How an antibody Fv meets a helical face of a Pseudomonas type VI secretion protein

Target, a type VI secretion protein from Pseudomonas (possibly one domain of it): MSLRFVSPPPVPLGSITTAFPSSLRLEAEGLSQILGLTRLATHRGIEVKIGEENLIIPYRIHHEGDEQACGQLTGVQSILYSCLLTRHYDGRVRQRQLECILSVHEPWIVPFVFQLTGEYVIEILNTVEAHLSEISPTLYGSFIRDNQNYFQATQDRMISYWDCYYRTQYKHRSDYVGFQVFSKFHEFAENY
Starting binder, an antibody Fv with heavy and light chains: VH: EVKLEESGGGLVQAGGSMKLSCVASGFIFFLSFMNWVRQSPEKGLEWVAEIIYNTGPRATHYAESVKGRFSISRDDSRSTVYLQMNNLRAEDTGIYYCTRSLFGTDGVMDYWGQGTSVTVSS VL: DIVLTQSPASLAVSPGQRATISCRPSESVSSSKYSYLNWFQQKPGQPPKLLIYAASKLYSGVPARFTGSGSGTDFSLNIHPMEEDDIAMYFCQQDYQEPPTFGGGTKLEIK

The site is mostly helical, with His172 in a loop. It mixes greasy residues (Ile144, Phe151, Ile159, Phe179, Phe182) with charged ones (Asp163, Arg173, Glu190). The heavy chain does most of the work at the start: Phe30, Leu31 and Phe33 in CDR-H1 and Phe103 in CDR-H3 cover greasy surface, while Glu50 and Asp106 pair with Arg173, and Arg58 with Asp163. Light Tyr36 and Tyr96 sit by His172.

Every structure and every outcome here is computed by a prediction model; nothing has been measured in an assay. Binder residues are marked heavy or light and numbered straight along each chain; all other residues belong to the target. Each candidate is compared with the incumbent, the best design so far.

Problem: What happens when CDR-H1 and CDR-H2 change together, with heavy S32Y and heavy T55S?

Solution: The predicted effect is positive, and this candidate becomes the incumbent. Heavy Ser32 has no steady partner, whereas Tyr32 hydrogen-bonds to Glu190 and rests against it. Position 55 touches the target only loosely before and after. The new tyrosine contact may help, since its hydroxyl suits an acidic neighbor, but the pair was not separated.

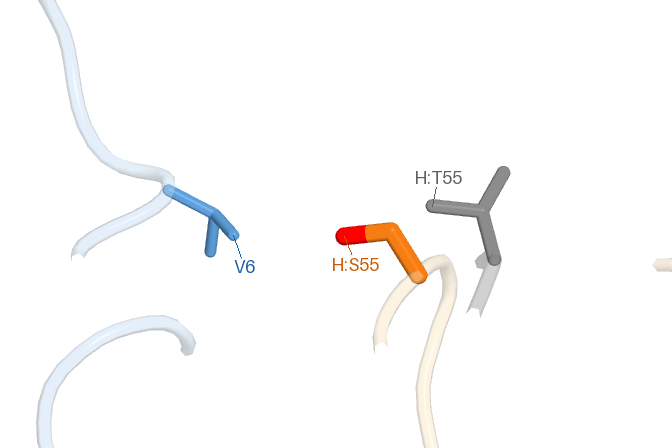
Heavy T55S close up, with the old side chain gray, the new one orange and the target's Val6 blue. Only one of the repeated predictions is pictured each time, with dashes for its possible hydrogen bonds; a bond that most other predictions lack is treated as absent in the text.

Problem: Can the edge of the site near His172 and Arg173 take heavy T105Y in CDR-H3 along with light Y36K in CDR-L1?

Solution: Computed binding goes up, and both mutations are kept. The contacts don't say why. Light Lys36 does what Tyr36 did, lying against His172 and hydrogen-bonding to Ser174. Heavy Thr105 gives up a backbone hydrogen bond to Arg173, and Tyr105 merely sits near that residue.

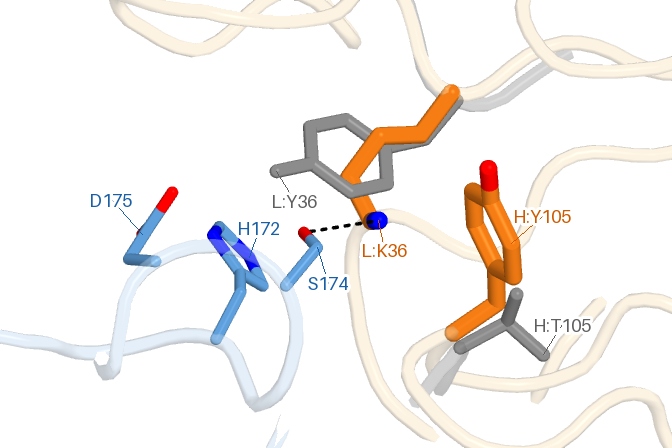
Light Y36K and heavy T105Y beside the target's His172, Ser174 and Asp175.

Problem: Two charged heavy-chain residues face charged target residues. What if they become R58L in CDR-H2 and D106R in CDR-H3?

Solution: This candidate falls far behind in the prediction, so the incumbent stands. Leu58 still covers Ser160 and Asp163 but loses Arg58's salt bridge with Asp163. Arg106 replaces an acid that bonded to Arg173's backbone, and now sits close to Arg167 and Arg173. Positive charge facing positive charge is a likely cost, as is the lost bridge, though their shares are unknown.

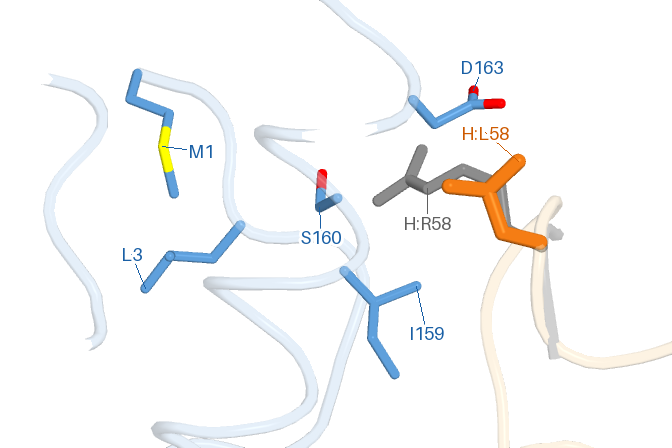
Heavy R58L near the target's Met1, Leu3, Ile159, Ser160 and Asp163.

Problem: Heavy Gly104, in CDR-H3, has no side chain to offer. What does G104P do on its own?

Solution: It is expected to help, and it becomes the incumbent. Gly104 holds Ser174 through a backbone-to-backbone hydrogen bond. Pro104 gives that up but covers Ser174, Phe179 and Ser183, and heavy Asp106 regains a salt bridge with Arg173. The added nonpolar surface against Phe179 plausibly outweighs the lost bond.

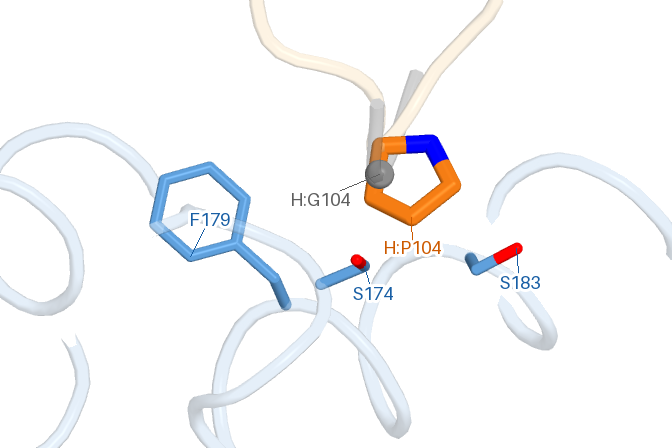
Heavy G104P with the target's Ser174, Phe179 and Ser183.

Problem: Would an aromatic ring in CDR-H1 and a smaller one in CDR-H2 change the balance, through heavy L31F and heavy Y53H?

Solution: The prediction barely separates this candidate from the incumbent, which stays. Phe31 reaches more surface than Leu31, adding Ile144 and Ala189 to Phe151, His186 and Glu190, but loses a backbone hydrogen bond to His186. His53 keeps Tyr53's contacts with Asp156 and Ile159. Nearby, heavy Ile28 and Tyr32 lose their packing on Glu190, so gains and losses may cancel.

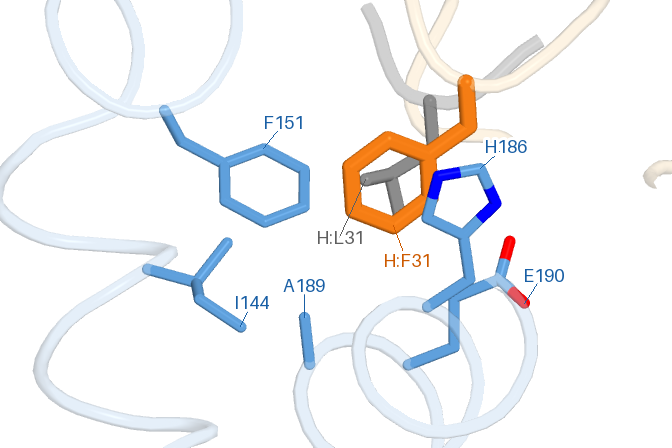
Heavy L31F among the target's Ile144, Phe151, His186, Ala189 and Glu190.

Problem: How does CDR-H1 respond to a slightly smaller residue and an added hydroxyl, with heavy I28V and heavy F30Y?

Solution: The predicted effect is negative, and neither mutation is kept. Val28 hardly reaches Glu190, which Ile28 covers. Tyr30 gains a hydrogen bond to the backbone of Ile144 and still lies on Gln148 and Phe151, but no longer packs on Ile144's side. The shorter residue at 28 may cost contact; the pair leaves this open.

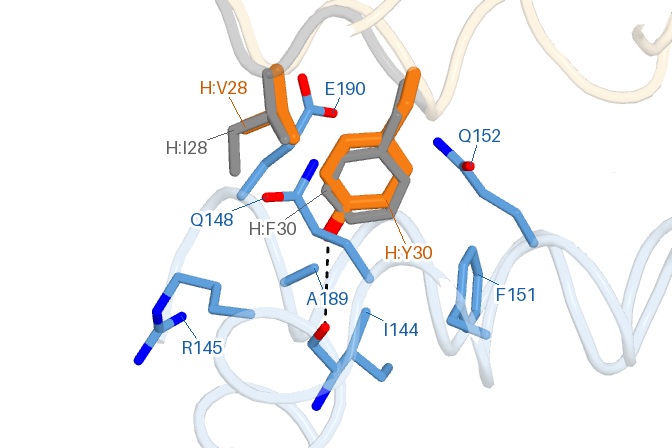
Heavy F30Y and heavy I28V near the target's Ile144, Arg145, Gln148, Phe151, Gln152, Ala189 and Glu190.

Problem: Can a large ring at the rim of CDR-H2 find a partner? This candidate combines heavy S55F with light D95A in CDR-L3.

Solution: It comes out behind in the prediction, and the incumbent holds. Phe55 does find company, packing on Leu3 and Phe5 where Ser55 has no steady contact. Light position 95 stays loosely near His172 either way. Heavy Tyr105 loses its backbone hydrogen bond to Arg173, but the contacts don't fully account for the drop.

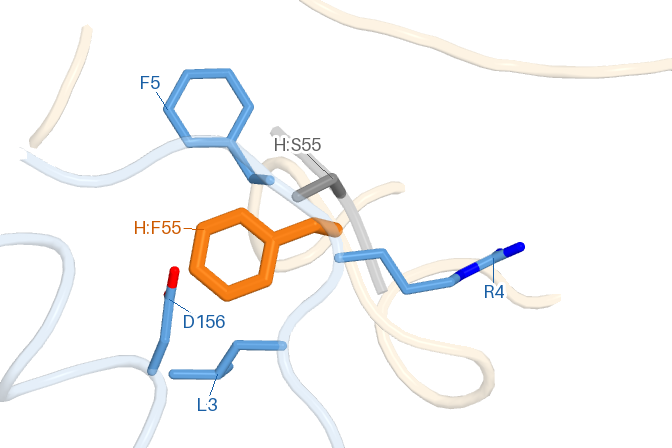
Heavy S55F with the target's Leu3, Arg4, Phe5 and Asp156.

Problem: Does heavy Asp106, in CDR-H3, need its charge, or will a polar side chain do? The single mutation is D106Q.

Solution: Computed binding goes down, and Asp106 stays. It rests on His172 and Arg173, forms a salt bridge with Arg173 and hydrogen-bonds to that residue's backbone. Gln106 only grazes Arg173, and heavy Phe33 also loses contacts with Ile159, Arg173 and Phe179. Glutamine is polar but neutral, so it cannot replace the salt bridge, a probable reason for the loss.

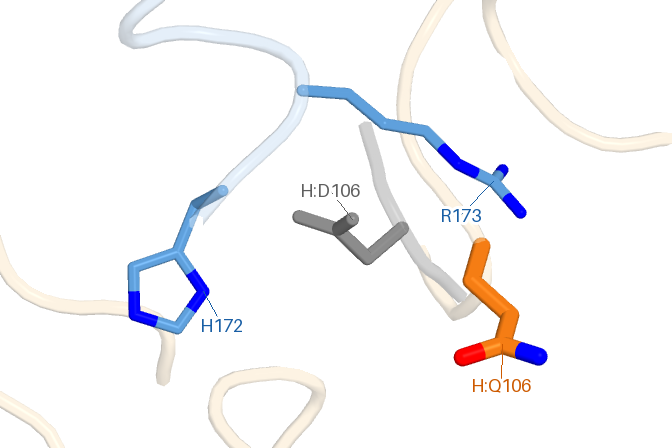
Heavy D106Q beside the target's His172 and Arg173.

Problem: What if both loops gain a ring, with L31F returning in CDR-H1 and P104F entering CDR-H3, both heavy?

Solution: This candidate comes out ahead in the prediction and becomes the incumbent. Phe31 again spreads over Ile144, Phe151, His186, Ala189 and Glu190. Phe104 packs on Ser174, Phe179 and Gln180, and the backbone hydrogen bond with Ser174 that Pro104 lacked is back. Aromatic surface plus that bond is a reasonable explanation, though the two mutations arrive together.

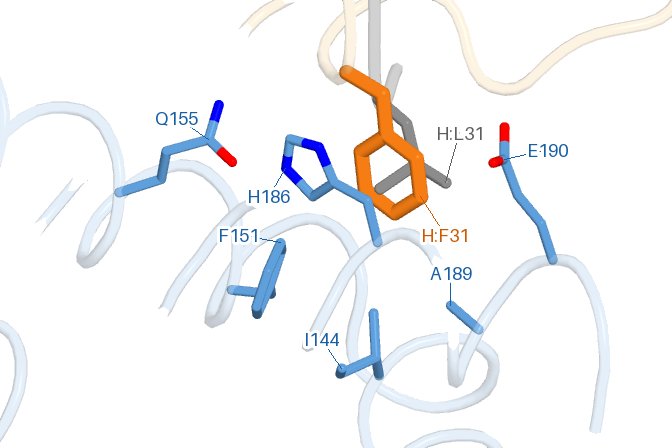
Heavy L31F with the target's Ile144, Phe151, Gln155, His186, Ala189 and Glu190.

Problem: How much do the ring at heavy 30 and the hydroxyl at heavy 32 matter? Both CDR-H1 positions change, with F30V and Y32F.

Solution: Together they are expected to hurt badly, and the incumbent stays. Val30 keeps Gln152 and the backbone bond to Gln155 but loses Gln148 and Phe151. Phe32, without a hydroxyl, loses the hydrogen bond to Glu190 and has no steady contact. Less greasy cover and a missing polar partner both fit the result.

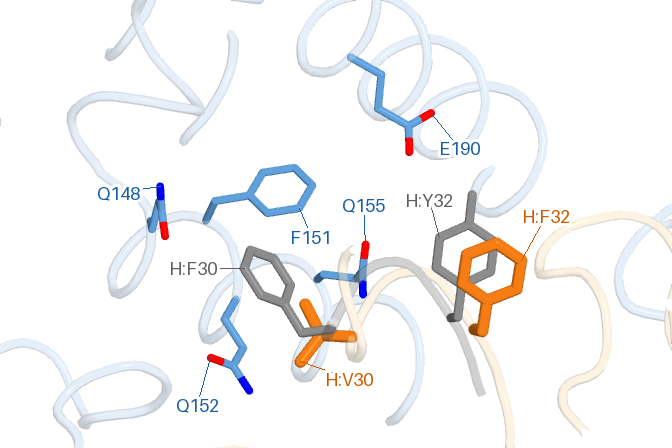
Heavy F30V and heavy Y32F near the target's Gln148, Phe151, Gln152, Gln155 and Glu190.

Problem: Is a greasy but non-aromatic residue enough at heavy 30? Here F30L in CDR-H1 joins heavy N54S in CDR-H2.

Solution: The predicted effect is negative, so both mutations are dropped. Leu30 keeps Gln148, Phe151 and the backbone bond to Gln155, but not Gln152. Ser54 gains hydrogen bonds to Gln152 and Asp156, which Asn54 lacks, yet this doesn't rescue the candidate. Elsewhere, heavy Tyr32 loses its bond to Glu190, a plausible part of the cost.

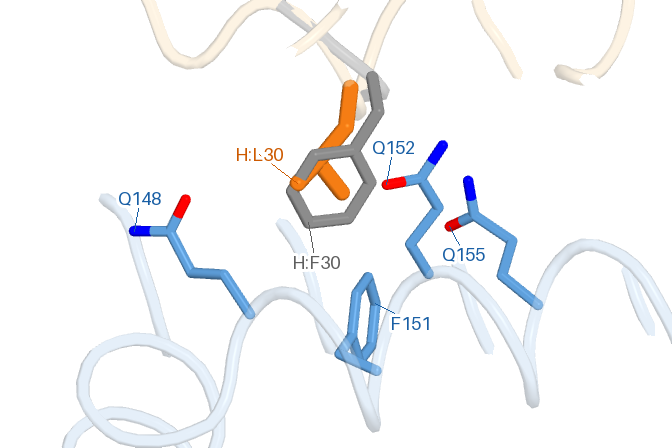
Heavy F30L with the target's Gln148, Phe151, Gln152 and Gln155.

Problem: Can two tyrosines be replaced at once, by heavy Y32L in CDR-H1 and light Y34N in CDR-L1?

Solution: Computed binding drops, and the incumbent remains. Leu32 cannot make Tyr32's hydrogen bond to Glu190 and finds no steady contact. Light Asn34 only brushes Ser174, where Tyr34 packs. A greasy side chain is a poor match for an acid, which may explain part of the loss.

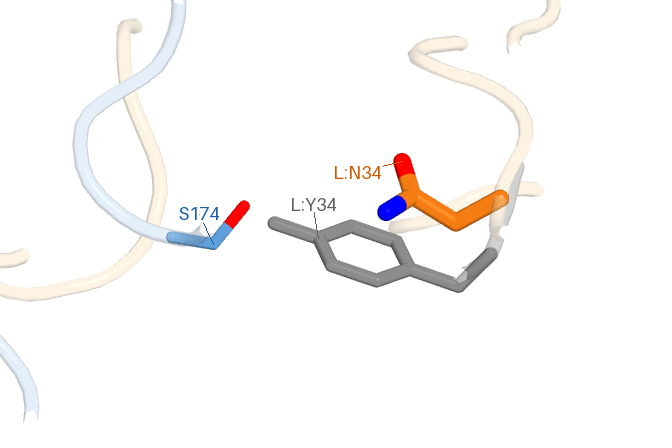
Light Y34N beside the target's Ser174.

Problem: What do two tryptophans do, one at heavy F30W in CDR-H1 and one at heavy E50W in CDR-H2?

Solution: The candidate lands far behind in the prediction and is set aside. Trp30 keeps every contact of Phe30: Gln148, Phe151, Gln152 and the backbone bond to Gln155. Trp50 has no steady contact, where Glu50 forms a salt bridge with Arg173. Losing that acid is the likelier cause, though the pair doesn't prove it.

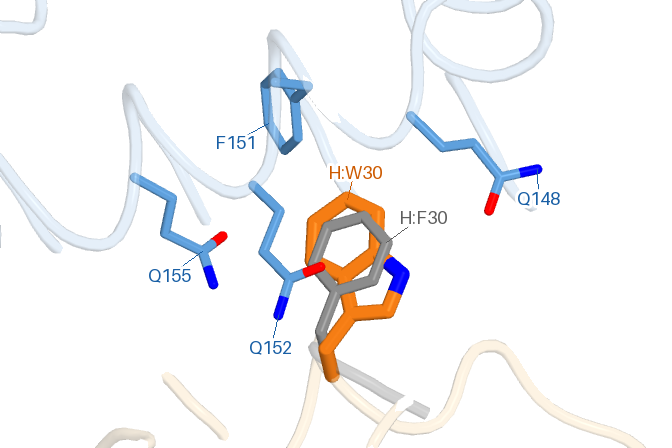
Heavy F30W with the target's Gln148, Phe151, Gln152 and Gln155.

Problem: What remains if two rings are stripped away, through heavy F30S in CDR-H1 and heavy F103G in CDR-H3?

Solution: The expected harm is large, and the incumbent stands. Phe103 covers Gln155, Met158, Ile159, Phe179, Phe182 and His186; Gly103 holds nothing steadily. Ser30 is only loosely near Gln152 and Gln155. The modelled pose shifts, and heavy Phe104 moves onto Phe182 and His186. Lost greasy surface is the natural suspect.

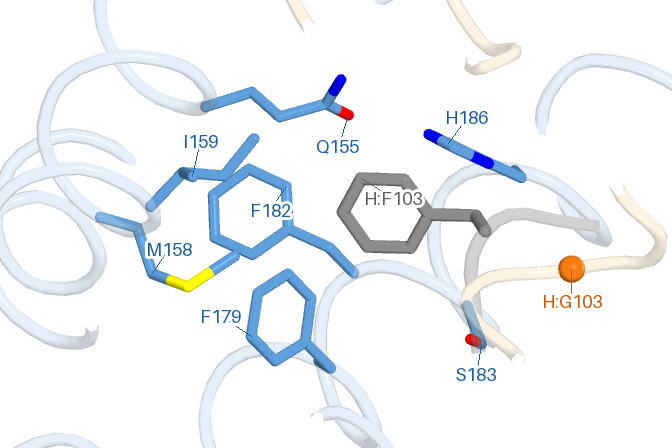
Heavy F103G near the target's Gln155, Met158, Ile159, Phe179, Phe182, Ser183 and His186.

Problem: Do the tyrosines at heavy 53 in CDR-H2 and light 96 in CDR-L3 need to be aromatic? The mutations are heavy Y53M and light Y96T.

Solution: The prediction shows next to no difference, so the incumbent keeps its place. Met53 stays on Ile159 and adds Asp156. Light Thr96 loses its packing on His172 but keeps the backbone hydrogen bond there, which may be why the change is tolerated.

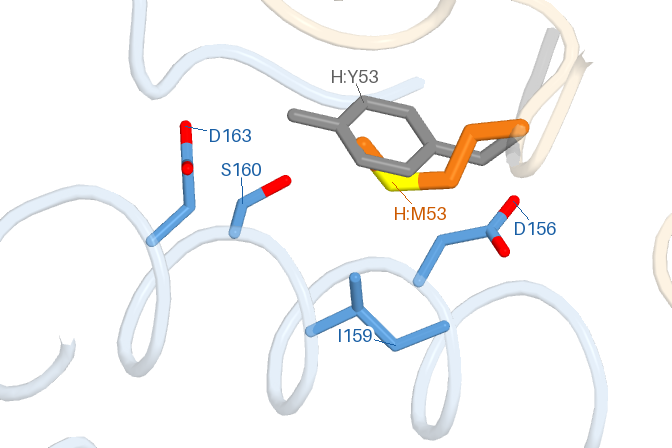
Heavy Y53M with the target's Asp156, Ile159, Ser160 and Asp163.

Problem: Will close relatives serve in CDR-H3, with heavy F103Y adding a hydroxyl and heavy D106N removing a charge?

Solution: This candidate is predicted to be far worse, and the incumbent is unchanged. Tyr103 leaves the greasy contacts of Phe103 and sits loosely near Ser183 and Glu187. Asn106 loses the salt bridge and hydrogen bonds to Arg173. The pose shifts too. A polar group in a greasy spot and a lost charge could each contribute.

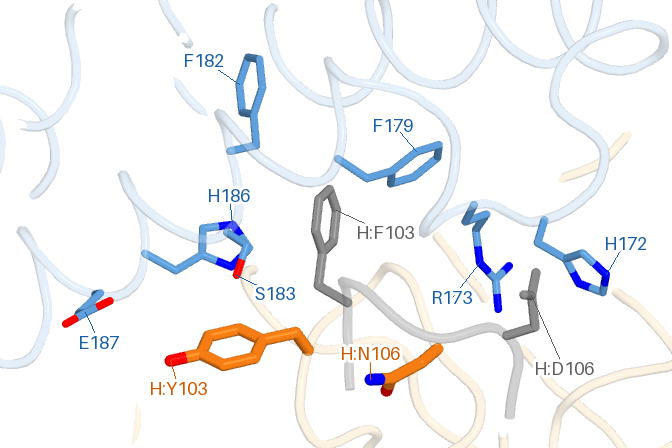
Heavy F103Y and heavy D106N near the target's His172, Arg173, Phe179, Phe182, Ser183, His186 and Glu187.

The overall best is therefore the candidate that brought in heavy L31F and P104F. It also carries heavy S32Y, T55S and T105Y and light Y36K, and is predicted to be far better than the start.

Final binder, heavy and light chains: VH: EVKLEESGGGLVQAGGSMKLSCVASGFIFFFYFMNWVRQSPEKGLEWVAEIIYNSGPRATHYAESVKGRFSISRDDSRSTVYLQMNNLRAEDTGIYYCTRSLFFYDGVMDYWGQGTSVTVSS VL: DIVLTQSPASLAVSPGQRATISCRPSESVSSSKYSKLNWFQQKPGQPPKLLIYAASKLYSGVPARFTGSGSGTDFSLNIHPMEEDDIAMYFCQQDYQEPPTFGGGTKLEIK

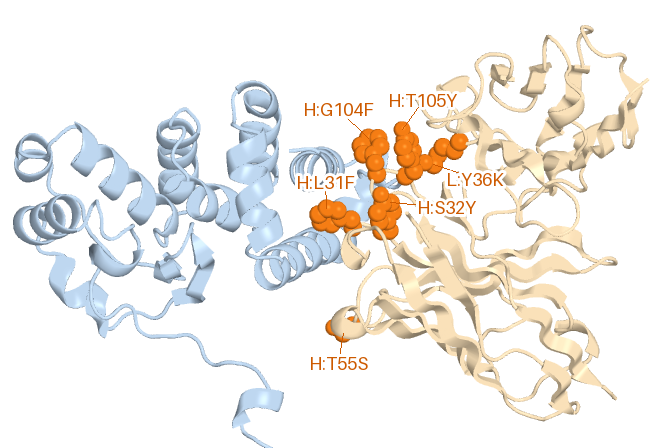
The whole final complex, target pale blue and binder pale orange, with side chains that differ from the start as orange spheres.

What does this target want from a binder? The predictions favor an aromatic, greasy heavy chain framed by well-placed charges. Heavy 103 looks best as phenylalanine, buried among Met158, Ile159, Phe179 and Phe182; glycine and tyrosine both appear in heavily losing pairs. Heavy 30 also favors phenylalanine, as every replacement tried there lost, though always with a partner mutation. Phenylalanine at 31 and 104 belongs to the best design, and at 104 proline alone already beats glycine.

Arg173 wants an acid. Heavy Asp106 has the clearest support, because glutamine loses there by itself, and arginine and asparagine lose in pairs. Glu50 seems to play a similar part, and Arg58 suits Asp163, but each rests on one paired test. Tyrosine at heavy 32 suits Glu190 better than the phenylalanine or leucine tried, again in pairs.

Heavy 53 and light 96 look more forgiving. The predictions advise against positive charge facing Arg167 and Arg173, polar or missing side chains at heavy 103, and, more tentatively, a bulky ring at heavy 55.